Interviewer: The target is a chemosensory protein from Arctia plantaginis: MKLLLLLSTLVTLAVTAPSKETEILRDFDIDALFSNDEQRQAIFDCLLDKSPCGDTQRIKDSVIKIIKNKCGECNPEEKQKYERLMKTFHDKYGAVYNELMKKI

The starting nanobody is: QVQLQESGGGLVQAGGSLRLSCAASGTVYVFYRMGWYRQAPGKQREWVAGISYSGRTKYADFVKGRFTISRDNAKNTVFLQMNSLKPEDTAVYYCNRSLAFEDEDDGPWGKGTQVTVSS

Modelled complex:
Amino acid sequence: MKLLLLLSTLVTLAVTAPSKETEILRDFDIDALFSNDEQRQAIFDCLLDKSPCGDTQRIKDSVIKIIKNKCGECNPEEKQKYERLMKTFHDKYGAVYNELMKKI
Amino acid sequence: QVQLQESGGGLVQAGGSLRLSCAASGTVYVFYRMGWYRQAPGKQREWVAGISYSGRTKYADFVKGRFTISRDNAKNTVFLQMNSLKPEDTAVYYCNRSLAFEDEDDGPWGKGTQVTVSS
Repeated sequence: MKLLLLLSTLVTLAVTAPSKETEILRDFDIDALFSNDEQRQAIFDCLLDKSPCGDTQRIKDSVIKIIKNKCGECNPEEKQKYERLMKTFHDKYGAVYNELMKKI
Repeated sequence: QVQLQESGGGLVQAGGSLRLSCAASGTVYVFYRMGWYRQAPGKQREWVAGISYSGRTKYADFVKGRFTISRDNAKNTVFLQMNSLKPEDTAVYYCNRSLAFEDEDDGPWGKGTQVTVSS
């Protein structure tokens, strides 16, 4: 009983919350970003280390972590959004997509 | 570089209402959430409410039902309608951006606006 409660508590803590980095996937509107040439280019330049990130450093860190662990910390809704986002990115900006995948 | 300016605070009696505004100058990227936070004297800053670019909202448990966050993307402005105010809502209210709800990222903080609720 007491050991089971301790194990349940430890398991709950280990799996209770998705990473805060993955919460951006729920409300991320990639079509809005891709329609904004200035914001899109700033993000691409930051991701590819072509310019200092400035205000976009936080998104680079989140995006890289999510891609490297293949959305491993994502819940099912976040995973769906991730897959749609990566497909859209690849379809619309394949050259940038491929360059980023080589760097990671 | 984005800069944030809060306004709309003041002195109000318990049960009253206030509407806070947060005007942003500069670019706020569409992937940021905007949030309201508050800090009472001697306490840590705490998250109050957040809103995504697309308008999805989330609230701290203590303010659900009394406060409503909204935004006007064309004016680059976020609002907090505070109803049924209680003395315990007395604090300096801040807005900030974040990549996640409830998060306190290293974004720029505004100066804050004082809300004082008298009994």

Designer: Every structure and effect here is a computed prediction, with no lab measurement behind it.

Interviewer: Numbering sequentially along each chain, what's the verdict on the binder's tyrosine 32 to isoleucine?

Designer: Unfavourable, with weaker predicted binding. This CDR1 tyrosine hydrogen-bonds to the backbone of target Asp55. The mutant can't be placed reliably, so the cause is unclear.

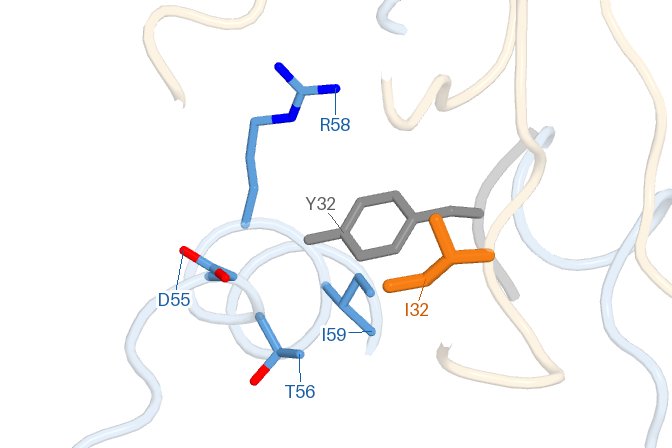
Tyrosine 32 to isoleucine, with the old side chain gray, the new one orange, and target Asp55, Thr56, Arg58 and Ile59 blue. These views use one predicted model apiece and draw its polar contacts as dashes; the description keeps to bonds found in a majority of the models.

Interviewer: Does the threonine 27 to isoleucine mutant lose affinity?

Designer: No, predicted affinity is preserved. Either CDR1 side chain rests against target Gln39, suggesting the hydroxyl is dispensable. The starting design remains the incumbent.

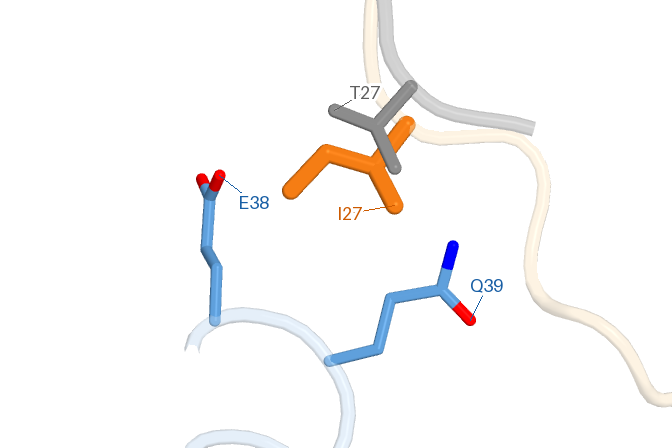
Threonine 27 to isoleucine, with target Glu38 and Gln39.

Interviewer: Would valine 28 to alanine plus phenylalanine 101 to leucine strengthen the grip?

Designer: No, the modelled grip weakens. Val28 in CDR1 only grazes target Gln39, and Phe101 in CDR3 grazes target Glu23 and Asp27. Those light contacts don't explain the loss, and the mutant's placement is uncertain.

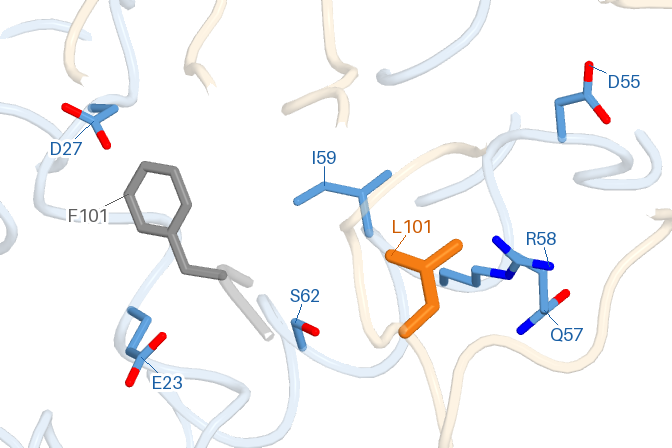
Phenylalanine 101 to leucine, overlaid on the earlier pose, with target residues including Glu23 and Asp27.

Interviewer: For tyrosine 32 to phenylalanine, which way does binding move?

Designer: Neither way, as predicted, so the incumbent stays. Phenylalanine gives up the hydrogen bond and merely brushes target Asp55. Since isoleucine fares worse, the ring may matter more than the hydroxyl.

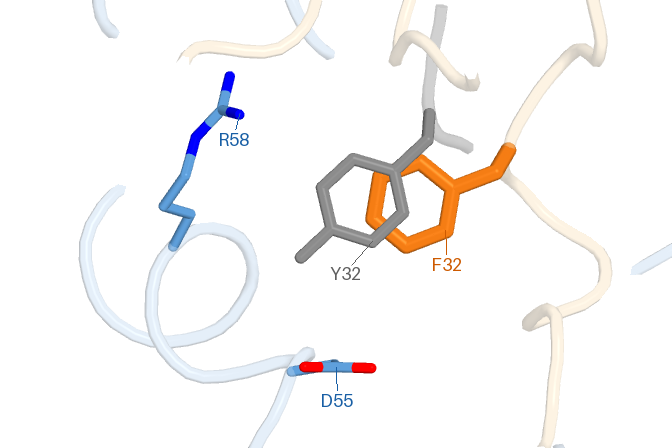
Tyrosine 32 to phenylalanine, with target Asp55 and Arg58.

Interviewer: True or false: tyrosine 29 to leucine would boost affinity.

Designer: False; predicted affinity falls sharply. This CDR1 tyrosine lies against target Gln39, Ala42 and Thr56, while the mutant finds no dependable pose. Leucine probably can't replace the ring's broad surface.

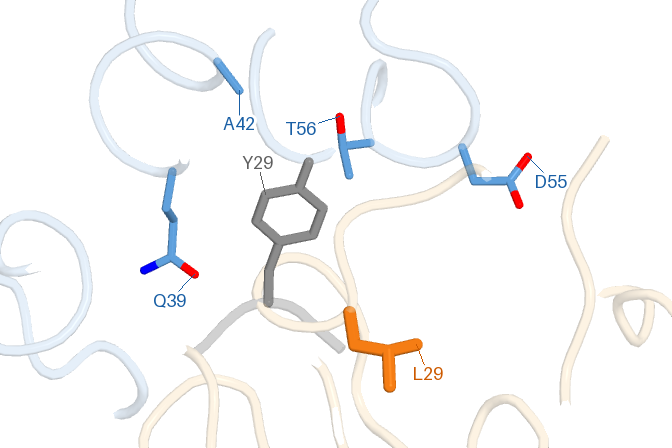
Tyrosine 29 to leucine, with target Gln39, Ala42, Asp55 and Thr56.

Interviewer: Would you keep arginine 56 to lysine or drop it?

Designer: Either way; predicted binding doesn't shift, and the incumbent stands. In CDR2, arginine presses against target Asp27, which lysine hardly reaches. Binder Arg33 loses its salt bridge to that aspartate, but binder Ser52 and Ser54 gain hydrogen bonds to it, perhaps compensating.

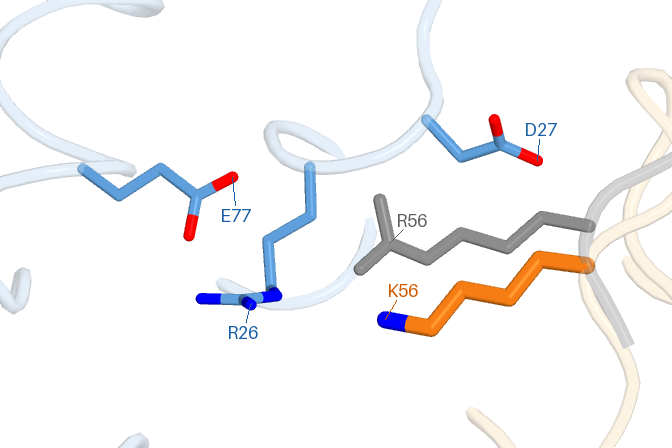
Arginine 56 to lysine, with target Arg26, Asp27 and Glu77.

Interviewer: What's the verdict on serine 54 to tyrosine with arginine 97 to proline?

Designer: Unfavourable, with weaker computed binding. Where serine skims target Asp27, tyrosine covers Asp27, Asp29 and Ala32. In CDR3, however, proline forfeits arginine's salt bridge to target Asp55. That loss may outweigh the added packing, though neither mutation is tested alone.

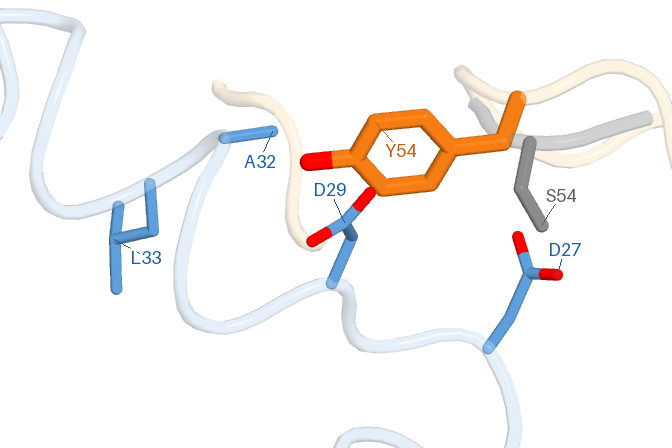
Serine 54 to tyrosine, with target Asp27, Asp29, Ala32 and Leu33.

Interviewer: Does tyrosine 29 to leucine with valine 30 to serine lose affinity?

Designer: Yes, a great deal of predicted affinity is lost. The incumbent's Val30 contacts target Leu33 and makes a backbone hydrogen bond to target Gln39; the mutant has no trustworthy placement. Leucine alone is already very damaging, so serine's share is unknown.

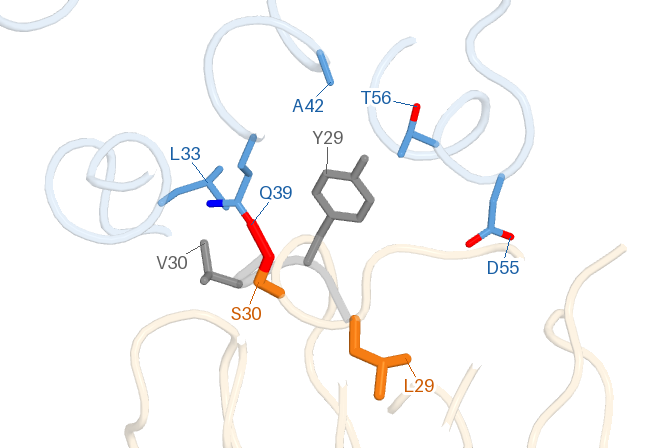
Tyrosine 29 to leucine and valine 30 to serine, with target Leu33, Gln39, Ala42, Asp55 and Thr56.

Interviewer: Would phenylalanine 31 to valine plus alanine 100 to valine strengthen the grip?

Designer: Yes, predicted binding strengthens, and this becomes the incumbent. Binder Val31 keeps the hydrophobic contacts with target Phe28 and Ile59 but leaves Ile43, which binder Tyr29 now reaches. Binder Val100 meets target Glu23 as alanine does, while binder Arg33 loses its hydrogen bond to that residue's backbone. CDR1 may fit more snugly, but neither mutation can be credited separately.

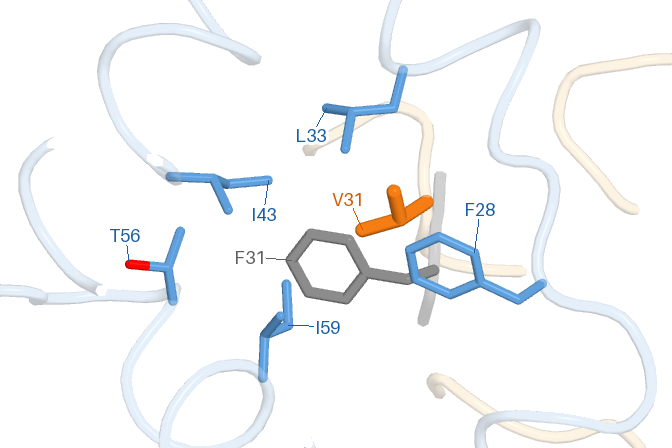
Phenylalanine 31 to valine, with target Phe28, Leu33, Ile43, Thr56 and Ile59.

Interviewer: For tyrosine 29 to glutamine with phenylalanine 101 to lysine, which way does binding move?

Designer: Downward: modelled binding deteriorates. The tyrosine spans target Gln39, Ala42, Ile43, Asp55 and Thr56, whereas glutamine retains only Thr56. Binder position 101 switches from target Asp27 to Glu23, and binder Asp103 and Asp105 lose their salt bridges to target Lys20 and Arg58. Either mutation could contribute.

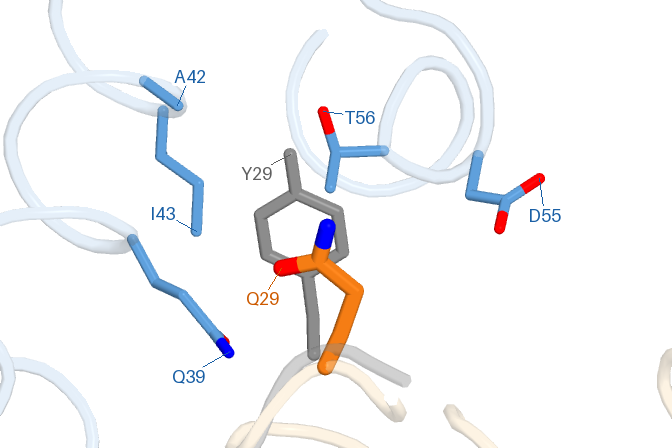
Tyrosine 29 to glutamine, with target Gln39, Ala42, Ile43, Asp55 and Thr56.

Interviewer: True or false: tyrosine 53 to proline would boost affinity.

Designer: False; expected affinity drops steeply. This CDR2 tyrosine sits against target Ala32, while proline just skims target Asp27. Binder Thr27 and Tyr29 also lose contacts with target Gln39 and Asp55, respectively, so proline's rigid backbone may disturb more than its own loop.

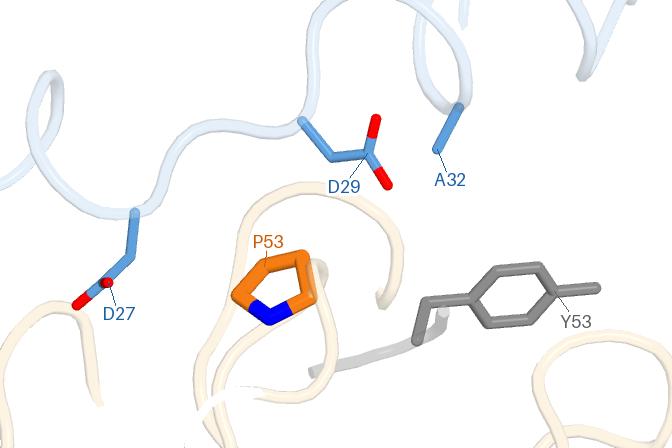
Tyrosine 53 to proline, with target Asp27, Asp29 and Ala32.

Interviewer: Would you keep leucine 99 to glutamine or drop it?

Designer: Drop it; predicted binding suffers. This CDR3 leucine nestles against target Ile24, Arg58 and Ile59, while glutamine makes no lasting contact. A polar amide seems poorly suited to that largely greasy patch.

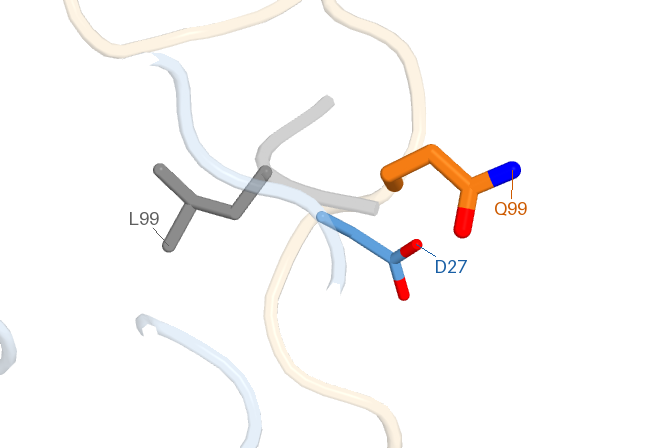
Leucine 99 to glutamine, with target Asp27 and the old binder overlaid on the new pose.

Interviewer: What's the verdict on phenylalanine 101 to lysine alone?

Designer: Unfavourable, with weaker modelled binding. The ring leans on target Asp27, whereas lysine only brushes target Pro18 and Glu23. Binder Lys58 gains a salt bridge to target Asp27, but CDR1 loses packing on target Ala42 and Leu33. Positive charge apparently can't replace the ring, even near acidic residues.

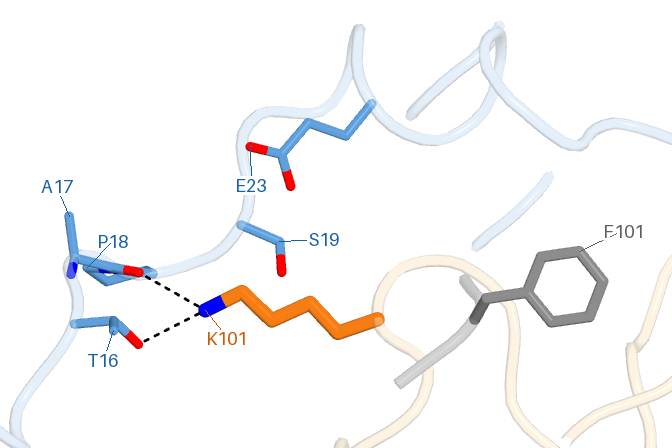
Phenylalanine 101 to lysine, with target residues including Pro18 and Glu23 and the old binder overlaid on the new pose.

Interviewer: Does the leucine 99 to phenylalanine mutant lose affinity?

Designer: Yes, predicted affinity is lost. The ring keeps leucine's partners and adds target Ser62, but binder Val100 comes away from target Glu23. Perhaps the extra bulk displaces its neighbour, making shape as important as hydrophobicity.

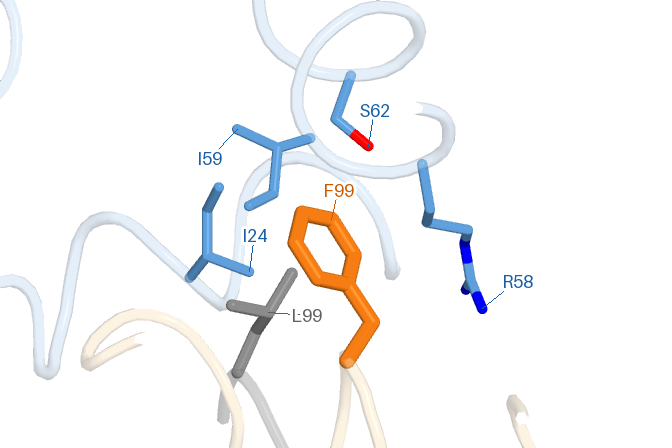
Leucine 99 to phenylalanine, with target Ile24, Arg58, Ile59 and Ser62.

Interviewer: Would tyrosine 32 to threonine strengthen the grip?

Designer: No, it weakens the predicted grip. Threonine loses the bond to target Asp55's backbone and finds no stable partner, while binder Tyr29 leaves target Ala42. As with isoleucine, a branched side chain seems a poor substitute for the ring.

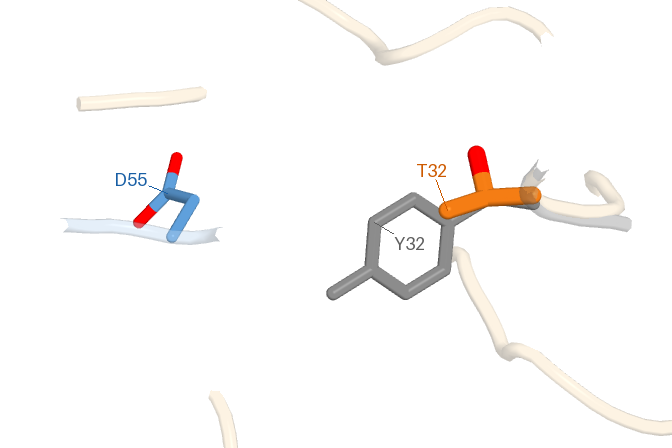
Tyrosine 32 to threonine, with target Asp55.

Interviewer: For tyrosine 32 to phenylalanine on the present incumbent, which way does binding move?

Designer: Upward: predicted binding improves, making this the new incumbent. Phenylalanine again trades the hydrogen bond for a faint touch on target Asp55. Binder Phe101 gains a backbone hydrogen bond to target Asp27, while binder Thr27, Val30 and Val31 each shed some packing. The contacts don't clearly explain the gain, but the same mutation is neutral in the starting design, so its value appears to depend on its surroundings.

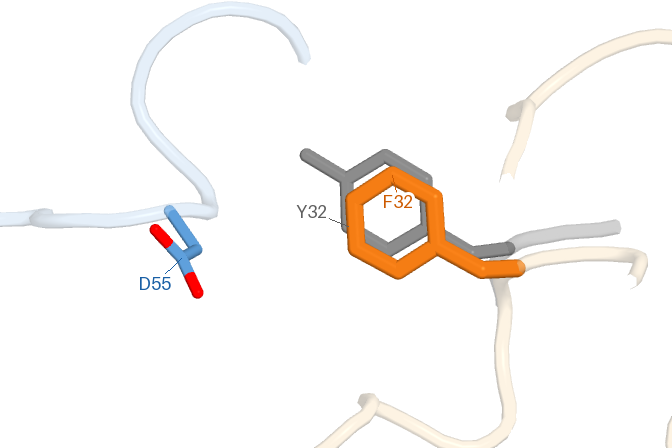
Tyrosine 32 to phenylalanine, with target Asp55.

Interviewer: True or false: leucine 99 to glutamate would boost affinity.

Designer: False; computed affinity plunges. Glutamate forms a salt bridge with target Arg58 but abandons target Ile24 and Ile59. The pose shifts, and binder Phe101 loses its backbone hydrogen bond. The charge pair probably can't repay the lost hydrophobic packing.

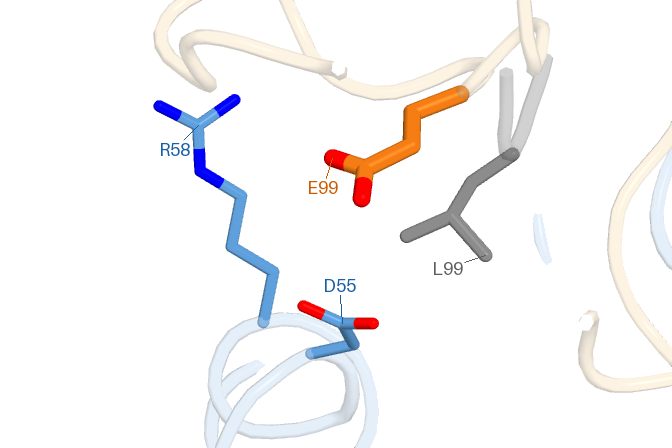
Leucine 99 to glutamate, with target Asp55 and Arg58 and the old binder overlaid on the new pose.

Interviewer: Would you keep or drop arginine 97 to tryptophan with aspartate 106 to asparagine?

Designer: Drop it; predicted binding suffers. Tryptophan still lies against target Asp55 but can't form the salt bridge, and asparagine loses aspartate's slight contact with target Arg58. The missing bridge is a plausible cause, though it isn't isolated.

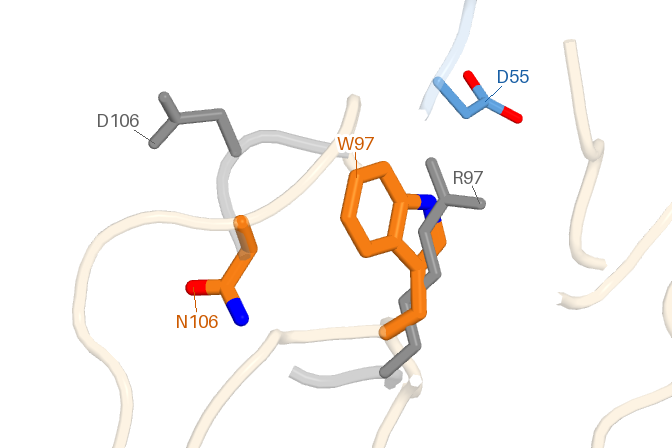
Arginine 97 to tryptophan and aspartate 106 to asparagine, with target Asp55.

Interviewer: Which design is best overall?

Designer: The one carrying phenylalanine 31 to valine, tyrosine 32 to phenylalanine and alanine 100 to valine. Its predicted binding is far better than the starting design's, with moderate confidence in the modelled interface. Its sequence is: QVQLQESGGGLVQAGGSLRLSCAASGTVYVVFRMGWYRQAPGKQREWVAGISYSGRTKYADFVKGRFTISRDNAKNTVFLQMNSLKPEDTAVYYCNRSLVFEDEDDGPWGKGTQVTVSS

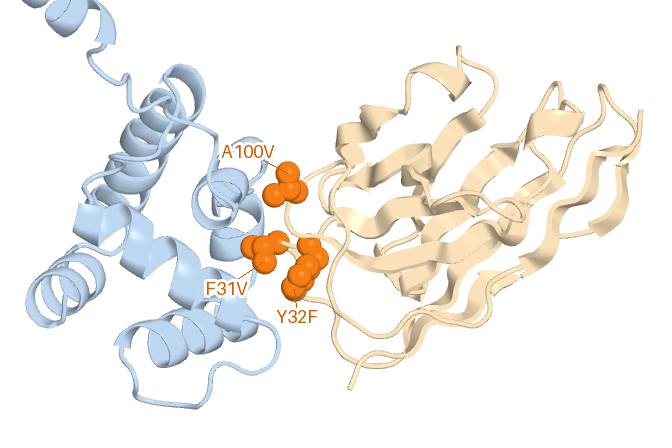
The final complex, with the target pale blue, the binder pale orange, and binder Val31, Phe32 and Val100 as orange spheres.

Interviewer: What does this target want from a binder?

Designer: The predictions favour an interface carried by CDR1 and CDR3. In CDR1, that means a broad tyrosine at 29 against target Gln39, Ile43 and Thr56, valine at 30 with its backbone bonded to target Gln39, and an aromatic ring at 32, preferably phenylalanine once positions 31 and 100 are valines. Those valines are favoured as a pair, facing target Phe28 and Leu33, and Glu23, respectively.

In CDR3, the predictions favour a medium-sized aliphatic leucine at 99 against target Ile24, Arg58 and Ile59, phenylalanine at 101 against target Asp27, and probably a positive arginine at 97 opposite target Asp55. Binder Asp103 and Asp105 add salt bridges to target Arg58, and the former also to Lys20, though neither position is varied.

They argue against leucine at 29, isoleucine or threonine at 32, proline at 53, lysine at 101, and polar, charged or bulkier replacements at 99.